# Nanobody substitutions against a Bacillaceae WYL domain protein

The target was a WYL domain-containing protein from Bacillaceae, and the sequence used may represent a single domain of it. The site lay mostly on its β-strands, where hydrophobic side chains sat among lysine and arginine residues.

Target sequence: MERAALAKFVEQQVTIIYMAKDGSLTKRQVKIERINEASVTGYCYLRKQLRTFRMDRILAIQPQRNMWRMSS

Starting nanobody, 119 residues: EVQLVESGGGLVQPGGSLRLSCAASGFTIDDYDMSWVRQAPGKGLEWVSYIWEGSDETNYADSVKGRFTISRDNSKNTLYLQMNSLRAEDTASYYCARVGREGDSSSVWGQGTLVTVSS

The two are predicted to dock like this:
């Protein structure tokens, strides 16, 4: 994922499709907090902690829809 | 056991069309986000398209938008990728993937099917 494509989601809750180092492909819910040189730091709602995601492993990103209903 | 089996790849001329199939077994295809991902020779993985679980809502990479269509047939438990107006840069191995849910399930990948676009 290009840095510019990610920058517009800073401070937003998003869903990302992420490719882990072992090749697993998962949907993750994250609040983007900052964009680094080659990575993104975001709050992971599942883990309730900050996580670092490599830009080249973020395959897709969309605004989080229906976040209010998902918390139940 | 969960399996995805791609088919329909082959050699095609620029401007041609090809339809890829991904037969799913061991799970109901409508219950998961499904995706097509491709890898050109010597390159990294590039996401192509996905379809949201339980709906017909779809998304495409800009490089294929307007040319490729993802769909599924729930009665056949099969995912499709219709590829039109193929270009040399579309040459890649195409993988069908069941998108995992973090903390719940891991992703499932097919073996891939090779598409070569060449004159």
């Amino acid at each position: 994922m290009e840095r510019a494509a990610l920058a517009k989601f800073v401070e937003q809750q998003v869903t990302i499709i992420y490719m882990a180092k072992d090749g697993s492909l998962t949907k993750r819910q994250v609040k983007i907090e900052r964009i680094n040189e080659a990575s993104v730091t975001g709050y992971c709602y599942l883990r309730k902690q900050l996580r670092t995601f490599r830009m080249d492993r973020i395959l897709a990103i969309q605004p989080q829809r229906n976040m209010w209903r998902m918390s139940s | 056991e969960v399996q995805l089996v791609e088919s329909g790849g082959g050699l095609v001329q620029p401007g041609g069309s090809l339809r890829l199939s991904c037969a799913a077994s061991g799970f109901t295809i409508d219950d998961y986000d499904m995706s097509w991902v491709r890898q050109a020779p010597g390159k990294g993985l590039e996401w192509v398209s996905y379809i949201w679980e339980g709906s017909d809502e779809t998304n495409y990479a800009d490089s294929v938008k307007g040319r490729f269509t993802i769909s599924r047939d729930n009665s056949k438990n099969t995912l499709y990728l219709q590829m039109n107006s193929l270009r040399a840069e579309d040459t890649a191995s195409y993988y069908c993937a069941r998108v995992g849910r973090e903390g719940d399930s891991s992703s499932v990948w097919g073996q891939g099917t090779l598409v070569t676009v060449s004159s």

Every structure and binding outcome described here came from computational prediction, and none was measured. Residues are numbered sequentially along each chain, not by an antibody scheme. Each step made one substitution in the working design, the best nanobody up to that point.

## CDR3 and CDR1 in the starting design

The first step changed glutamate 102 to glutamine in the binder's CDR3. The starting design could not be placed on the target with confidence, so Glu102 had no assignable contacts. After the substitution, predicted affinity was lower. The variant had no reliable pose either, which left the loss unexplained, and glutamate stayed.

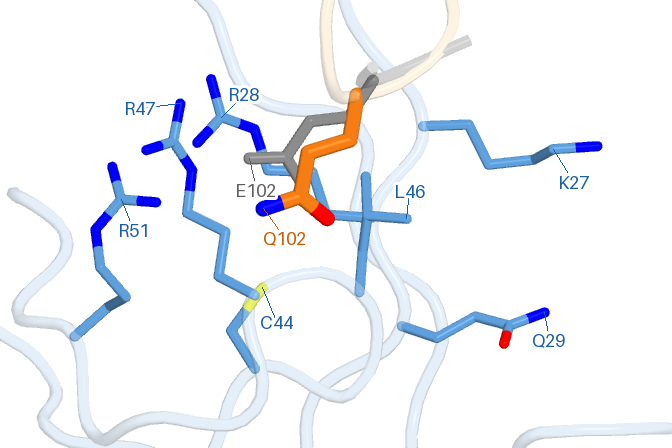
Glutamate 102 to glutamine, with the old side chain in gray, the new one in orange and target residues, including Lys27, Arg28 and Arg51, in blue. The close-ups each come from a single predicted structure, whose polar contacts are dashed; only those that persist from model to model count as bonds in the text.

The next step changed glycine 100 to histidine, at another CDR3 position with no known partners. Put simply, the binder was predicted to stick about as tightly as before. His100 formed backbone-to-backbone hydrogen bonds with target Leu25 and Lys27. Such bonds do not involve the side chain, which may be why histidine offered no advantage. It was not kept.

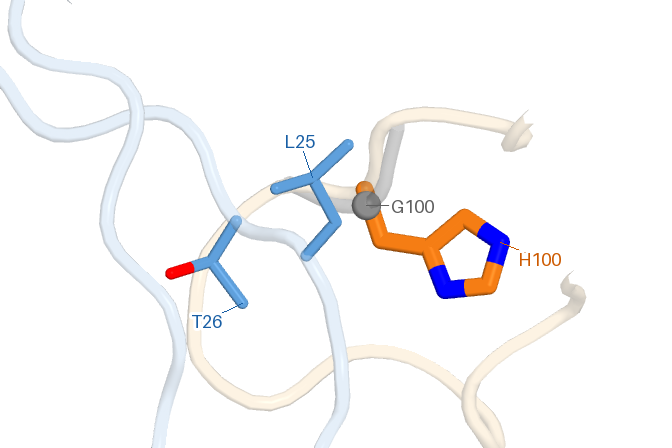
Glycine 100 to histidine, beside target Leu25 and Thr26.

Glutamate 102 to tyrosine put an aromatic ring in place of the acid, whose contacts were still undefined. There was reason to expect weaker binding, and the substitution was dropped. No dependable pose emerged, although both replacements tried here had removed a negative charge.

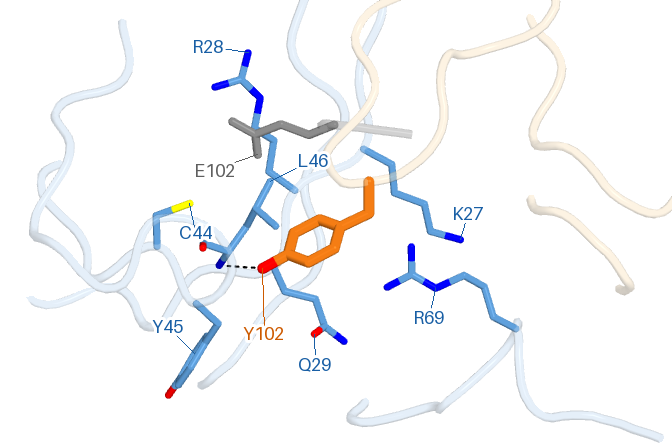
Glutamate 102 to tyrosine, with target residues including Lys27, Arg28, Tyr45 and Leu46.

In CDR1, aspartate 33 to arginine reversed the charge of a residue that likewise had no established partner. The binder was now predicted to bind less readily. Its placement remained uncertain, so no contact accounted for the result, and arginine was set aside.

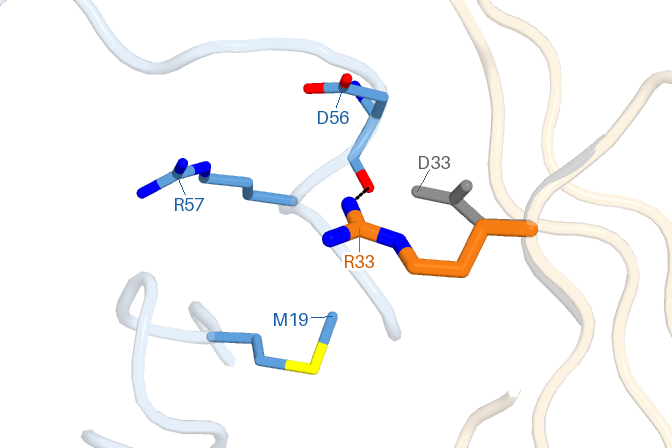
Aspartate 33 to arginine, with the old binder laid onto the new pose near target Met19, Asp56 and Arg57.

Arginine 101 to isoleucine exchanged a long, positive CDR3 side chain, its contacts unknown, for a branched hydrophobic one. This improved predicted affinity, and the variant became the working design. The binder now had a defined pose, in which Ile101 only grazed target Thr26. The benefit may have come less from that contact than from removing a positive charge near target Lys27 and Arg28, or from isoleucine's preference for an extended backbone.

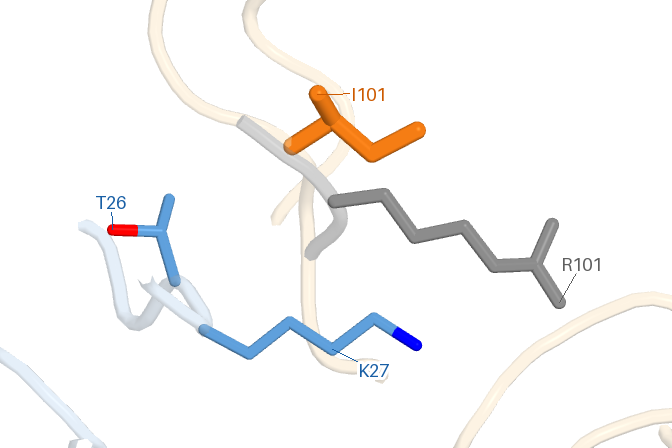
Arginine 101 to isoleucine, beside target Thr26 and Lys27.

## CDR3 along the target strand

Valine 99 to tryptophan enlarged a binder residue that rested against target Leu25 and Thr26. After this change, computed affinity was far lower, and valine was retained. The variant could no longer be placed reliably. The indole ring was probably too bulky for a position where CDR3 ran close to the target strand.

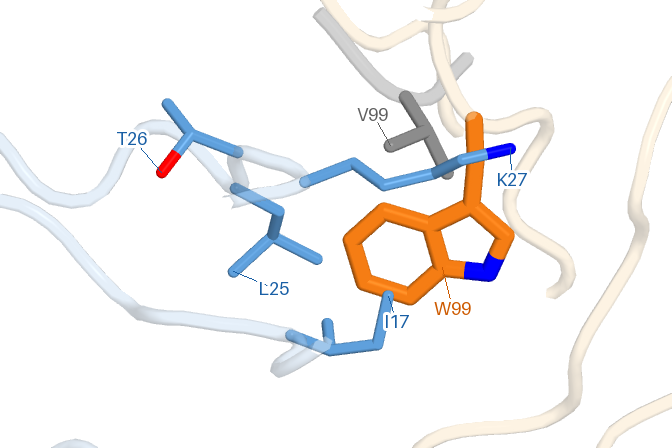
Valine 99 to tryptophan, among target Ile17, Leu25, Thr26 and Lys27.

Next door, glycine 100 to lysine altered the residue whose backbone was hydrogen-bonded to those of target Leu25 and Lys27. In short, the binder was expected to stick less tightly, so glycine stayed. The defined pose was lost, possibly because a positive side chain was poorly suited to a strand that carried its own lysine.

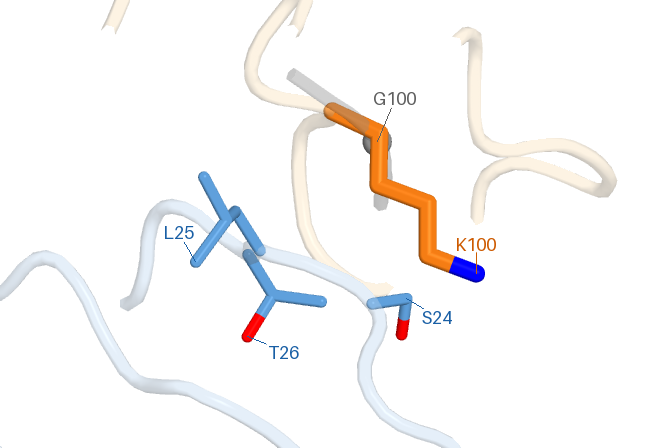
Glycine 100 to lysine, beside target Ser24, Leu25 and Thr26.

Glycine 103 to alanine added a methyl group where CDR3 brushed target Arg47. The prediction gave reason to expect weaker binding, and alanine was not adopted. There was no trustworthy pose to interpret, but glycine allows backbone angles that are unfavorable for alanine, and the loop may have needed them.

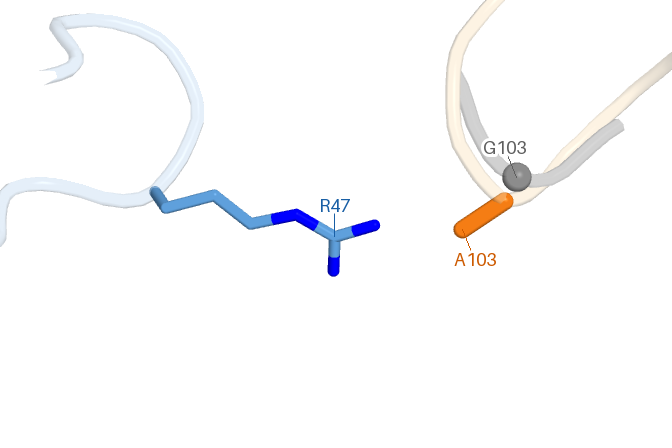
Glycine 103 to alanine, with the variant laid onto the earlier design's pose near target Arg47.

## CDR1, CDR2 and the far side of CDR3

Aspartate 33 to glycine removed a CDR1 side chain that formed a salt bridge with target Lys27. The binder was now predicted to bind far more readily, and Gly33 joined Ile101 in the working design. Glycine made no persistent target contact itself, but CDR2 gained packing: binder Trp52 against target Ala60 and Ile61, and binder Asn59 against target Ala60. Removing the side chain probably let CDR2 settle onto the target, a gain that outweighed the salt bridge. A need for space would also fit the earlier loss with the much larger arginine.

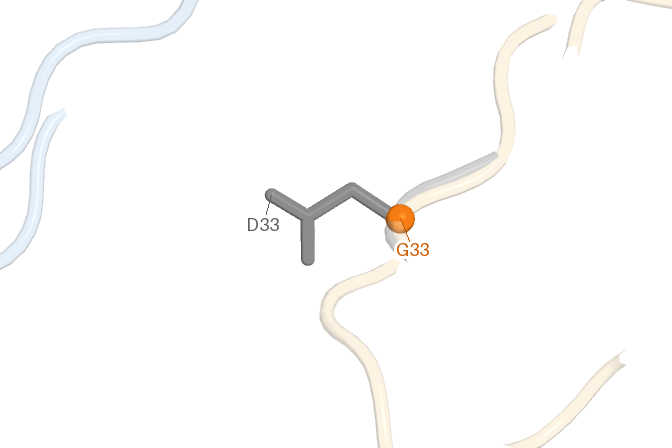
Aspartate 33 to glycine, with the old binder laid onto the new pose and no target residue close enough to be drawn.

Aspartate 104 to leucine replaced a CDR3 residue that had no consistent contact with the target. This left predicted affinity about as it was, and the working design did not change. Leu104 only skimmed Ser72 at the end of the target chain, and presumably buried too little surface to matter.

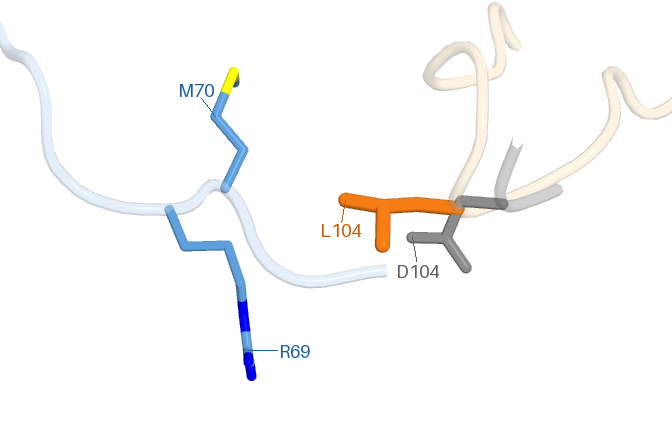
Aspartate 104 to leucine, near target Arg69 and Met70.

Serine 35 to threonine added a methyl branch to a CDR1 residue in light contact with target Leu25 and Leu59. Afterward, modelled affinity was far lower, and threonine was rejected. Thr35 still grazed target Leu25 but no longer reached Leu59. So large a penalty for so small an addition suggested a tight space with no room for branching.

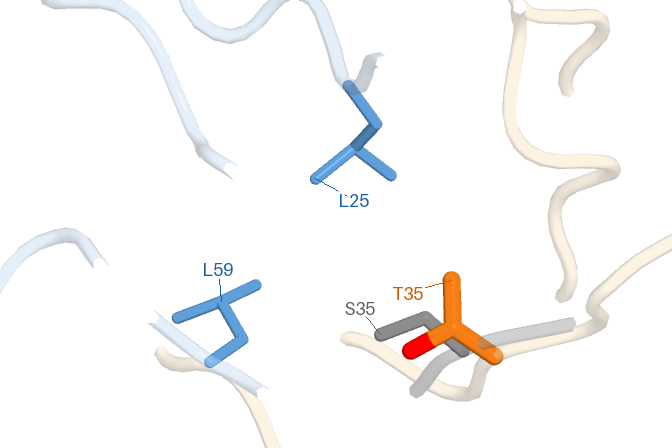
Serine 35 to threonine, facing target Leu25 and Leu59.

Serine 105 to aspartate introduced a charge where CDR3 lightly touched target Thr26. Put simply, the binder was computed to hold on much as before, and serine stayed. Asp105 brushed target Thr26 and Met70, while binder Ile101 gained packing against target Lys27. The new acid formed no salt bridge, which may explain why it brought no clear benefit.

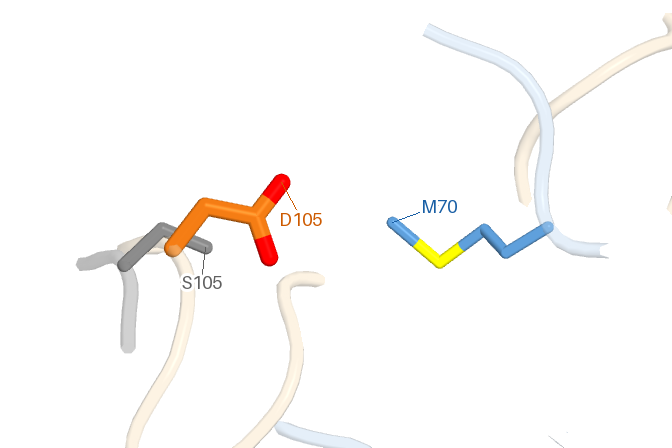
Serine 105 to aspartate, near target Met70.

In CDR2, glutamate 57 to threonine shortened a residue that was hydrogen-bonded to target Gln62. There was reason to expect neither stronger nor weaker binding, and glutamate remained. Thr57 had no lasting target contact, so the hydrogen bond appeared dispensable, as is common where water can take a polar partner's place.

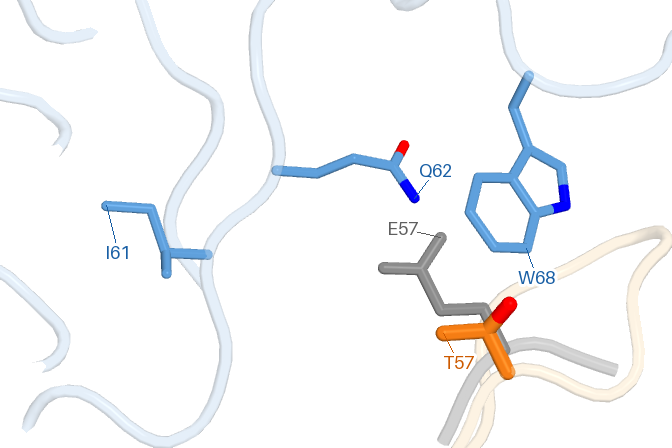
Glutamate 57 to threonine, near target Ile61, Gln62 and Trp68.

Serine 35 to alanine removed the hydroxyl from the CDR1 residue that grazed target Leu25 and Leu59. The binder was now expected to bind more readily, and Ala35 was carried forward with Gly33 and Ile101. Alanine kept the same light contacts. Elsewhere, binder Val37 gained packing against target Met19, binder Asn59 formed a hydrogen bond to the backbone of target Leu59, and binder Asp62 met target Glu2. The bond from binder Glu57 to target Gln62 was lost. A small nonpolar group probably suited the two leucines better than a hydroxyl, which is costly to bury. That also fitted threonine, which had kept the hydroxyl and added bulk.

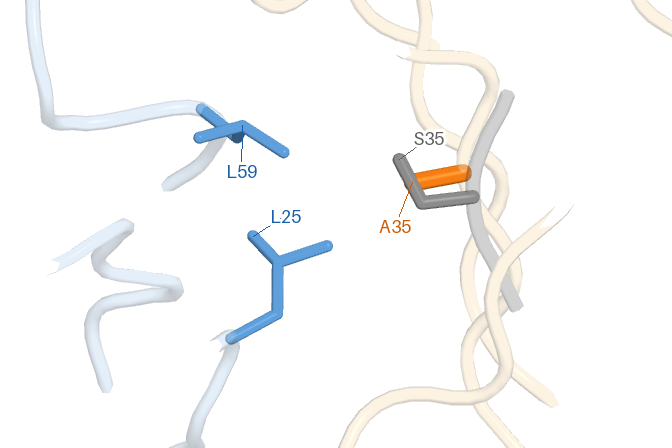
Serine 35 to alanine, facing target Leu25 and Leu59.

Glutamate 57 to glutamine neutralized a CDR2 residue that by then made only glancing contact with target Gln62. Predicted affinity was left essentially as it was, and the substitution was not kept. Gln57 made the same faint contact. Together with threonine, it suggested that neither charge nor length mattered much here.

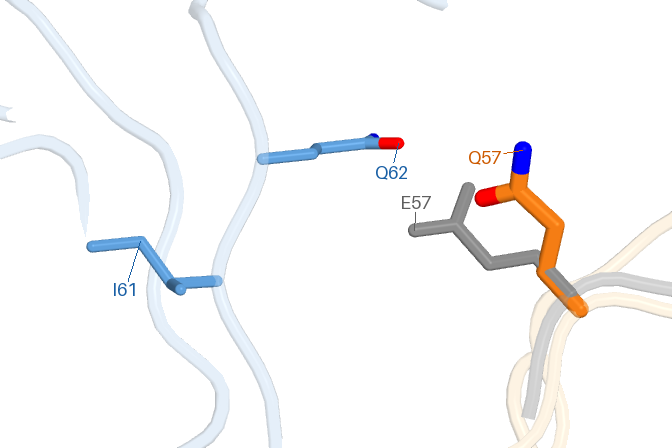
Glutamate 57 to glutamine, near target Ile61 and Gln62.

## CDR3 and the target surface around Lys27 and Arg28

Glycine 100 to glutamate placed an acid on the binder residue that paired with the backbone of target Leu25 and Lys27. After the substitution, predicted affinity was lower, so glycine was retained. The backbone bonds survived, and binder Val99 and Glu102 gained packing against target Lys27 and Thr26, respectively, but binder Ser107 lost its packing against target Leu25. The side chain may have shifted the loop, though the contacts did not settle the cause. Both charges had now fared worse here, whereas histidine had been tolerated in the starting design.

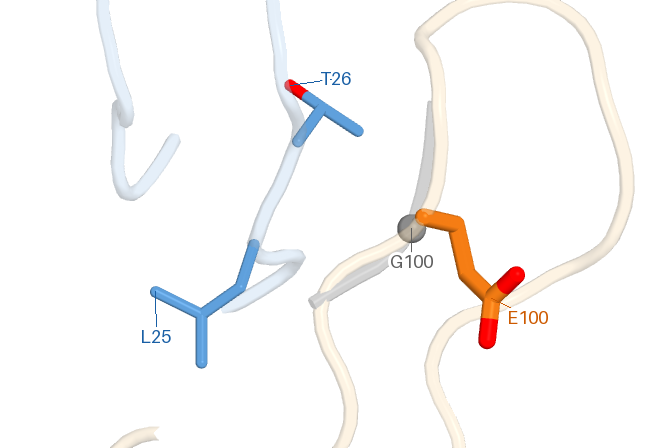
Glycine 100 to glutamate, beside target Leu25 and Thr26.

Glutamate 102 to leucine made a charged CDR3 position hydrophobic. In the working design, Glu102 paired its backbone with that of target Lys27, lay against target Arg28 and Leu46, and formed salt bridges with target Arg28 and Arg51. In plain terms, the variant was predicted to stick far less tightly, and it was discarded. Leu102 packed against target Lys27, Arg28 and Gln29, without the salt bridges or the backbone bond, and binder Gly100 also lost its bond to target Lys27. New contacts from binder Trp47, Glu57 and Asn59 to target Ile58, Gln62 and Leu59, respectively, did not compensate. The likely cost was losing charge pairing and strand pairing together.

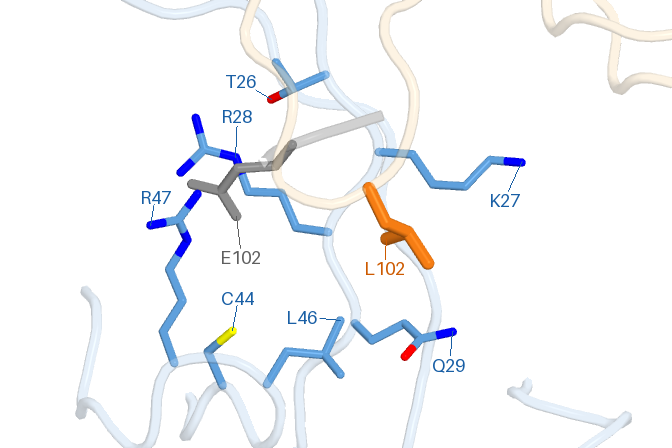
Glutamate 102 to leucine, with target residues including Lys27, Arg28, Gln29 and Leu46.

Glutamate 102 to glutamine was then tried in this background, where the acid bridged target Arg28 and Arg51. There was reason to expect much weaker binding, and glutamate stayed. Gln102 held no stable contact with the target. Because glutamine has nearly the same shape as glutamate, the result pointed to charge as what anchored this part of the loop.

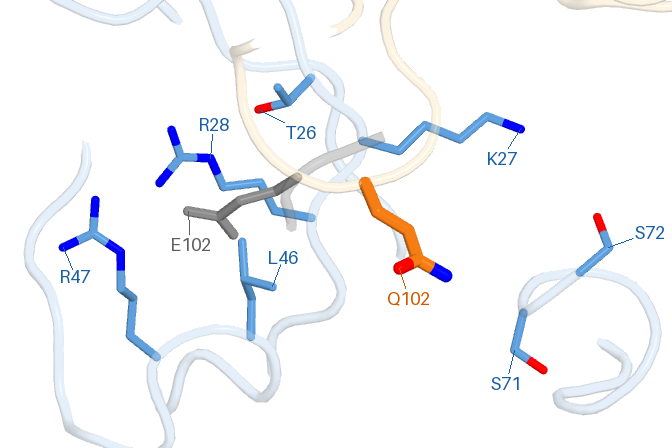
Glutamate 102 to glutamine, with target residues including Thr26, Lys27, Arg28 and Leu46.

Glutamate 102 to valine put a short, branched side chain in place of the same salt-bridging residue. The binder was now predicted to bind less readily, and valine was not kept. Val102 preserved the backbone bond with target Lys27 and the packing against target Arg28 and Leu46, but not the salt bridges. Binder Val99 gained contact with target Lys27, and binder Asp62 lost its packing against target Glu2. Valine favors β-strands, which may have preserved the pairing and made the loss smaller than with leucine or glutamine in this background.

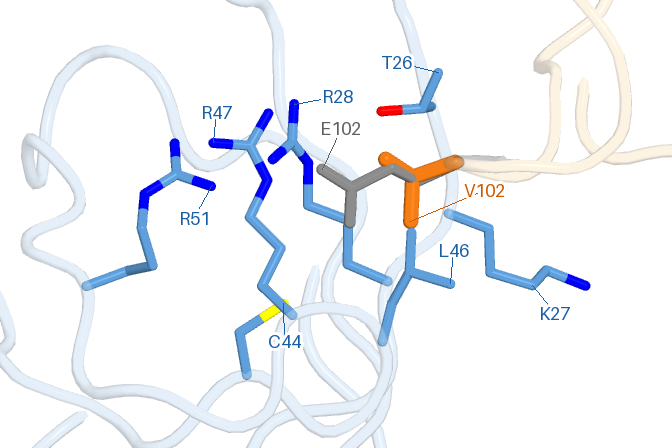
Glutamate 102 to valine, with target residues including Lys27, Arg28, Leu46 and Arg51.

## The whole interface

The best design combined arginine 101 to isoleucine, aspartate 33 to glycine and serine 35 to alanine. It was predicted to bind far better than the starting nanobody, with moderate confidence in the modelled interface.

Final sequence: EVQLVESGGGLVQPGGSLRLSCAASGFTIDDYGMAWVRQAPGKGLEWVSYIWEGSDETNYADSVKGRFTISRDNSKNTLYLQMNSLRAEDTASYYCARVGIEGDSSSVWGQGTLVTVSS

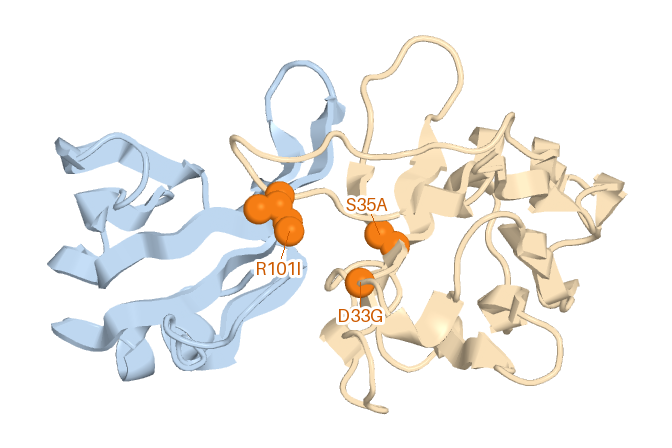
The whole final complex, with the target in pale blue, the binder in pale orange and the side chains that differ from the start as orange spheres.

The predictions favored a CDR3 that paired with a target strand, through backbone bonds from binder Gly100 to target Leu25 and Lys27 and from binder Glu102 to target Lys27. Position 102 needed an acid facing target Arg28 and Arg51, and position 99 suited a compact hydrophobic residue against target Ile17, Leu25 and Thr26. At position 101, isoleucine was preferred to arginine.

Small residues were favored in CDR1, with glycine at 33 and alanine at 35, apparently because they let the surrounding surface close in. There, binder Trp47, Tyr50 and Trp52 covered target Thr15, Ile17 and Leu59 through Gln62. Binder Val37 and Leu45 met target Met19, and binder Trp109 met target Leu25. Binder Trp47, Asn59 and Ser107 hydrogen-bonded to the target backbone, and binder Glu53 formed a salt bridge with target Lys27. These surrounding positions were never varied, so their preferences remained untested, as did the effect of binder Asp62 lying near the like-charged target Glu2.

The substitutions tried at binder positions 57, 104 and 105 made little predicted difference. The predictions argued against added bulk at 33, 35 or 99, a charged side chain at 100, alanine in place of Gly103, and any loss of the negative charge at 102.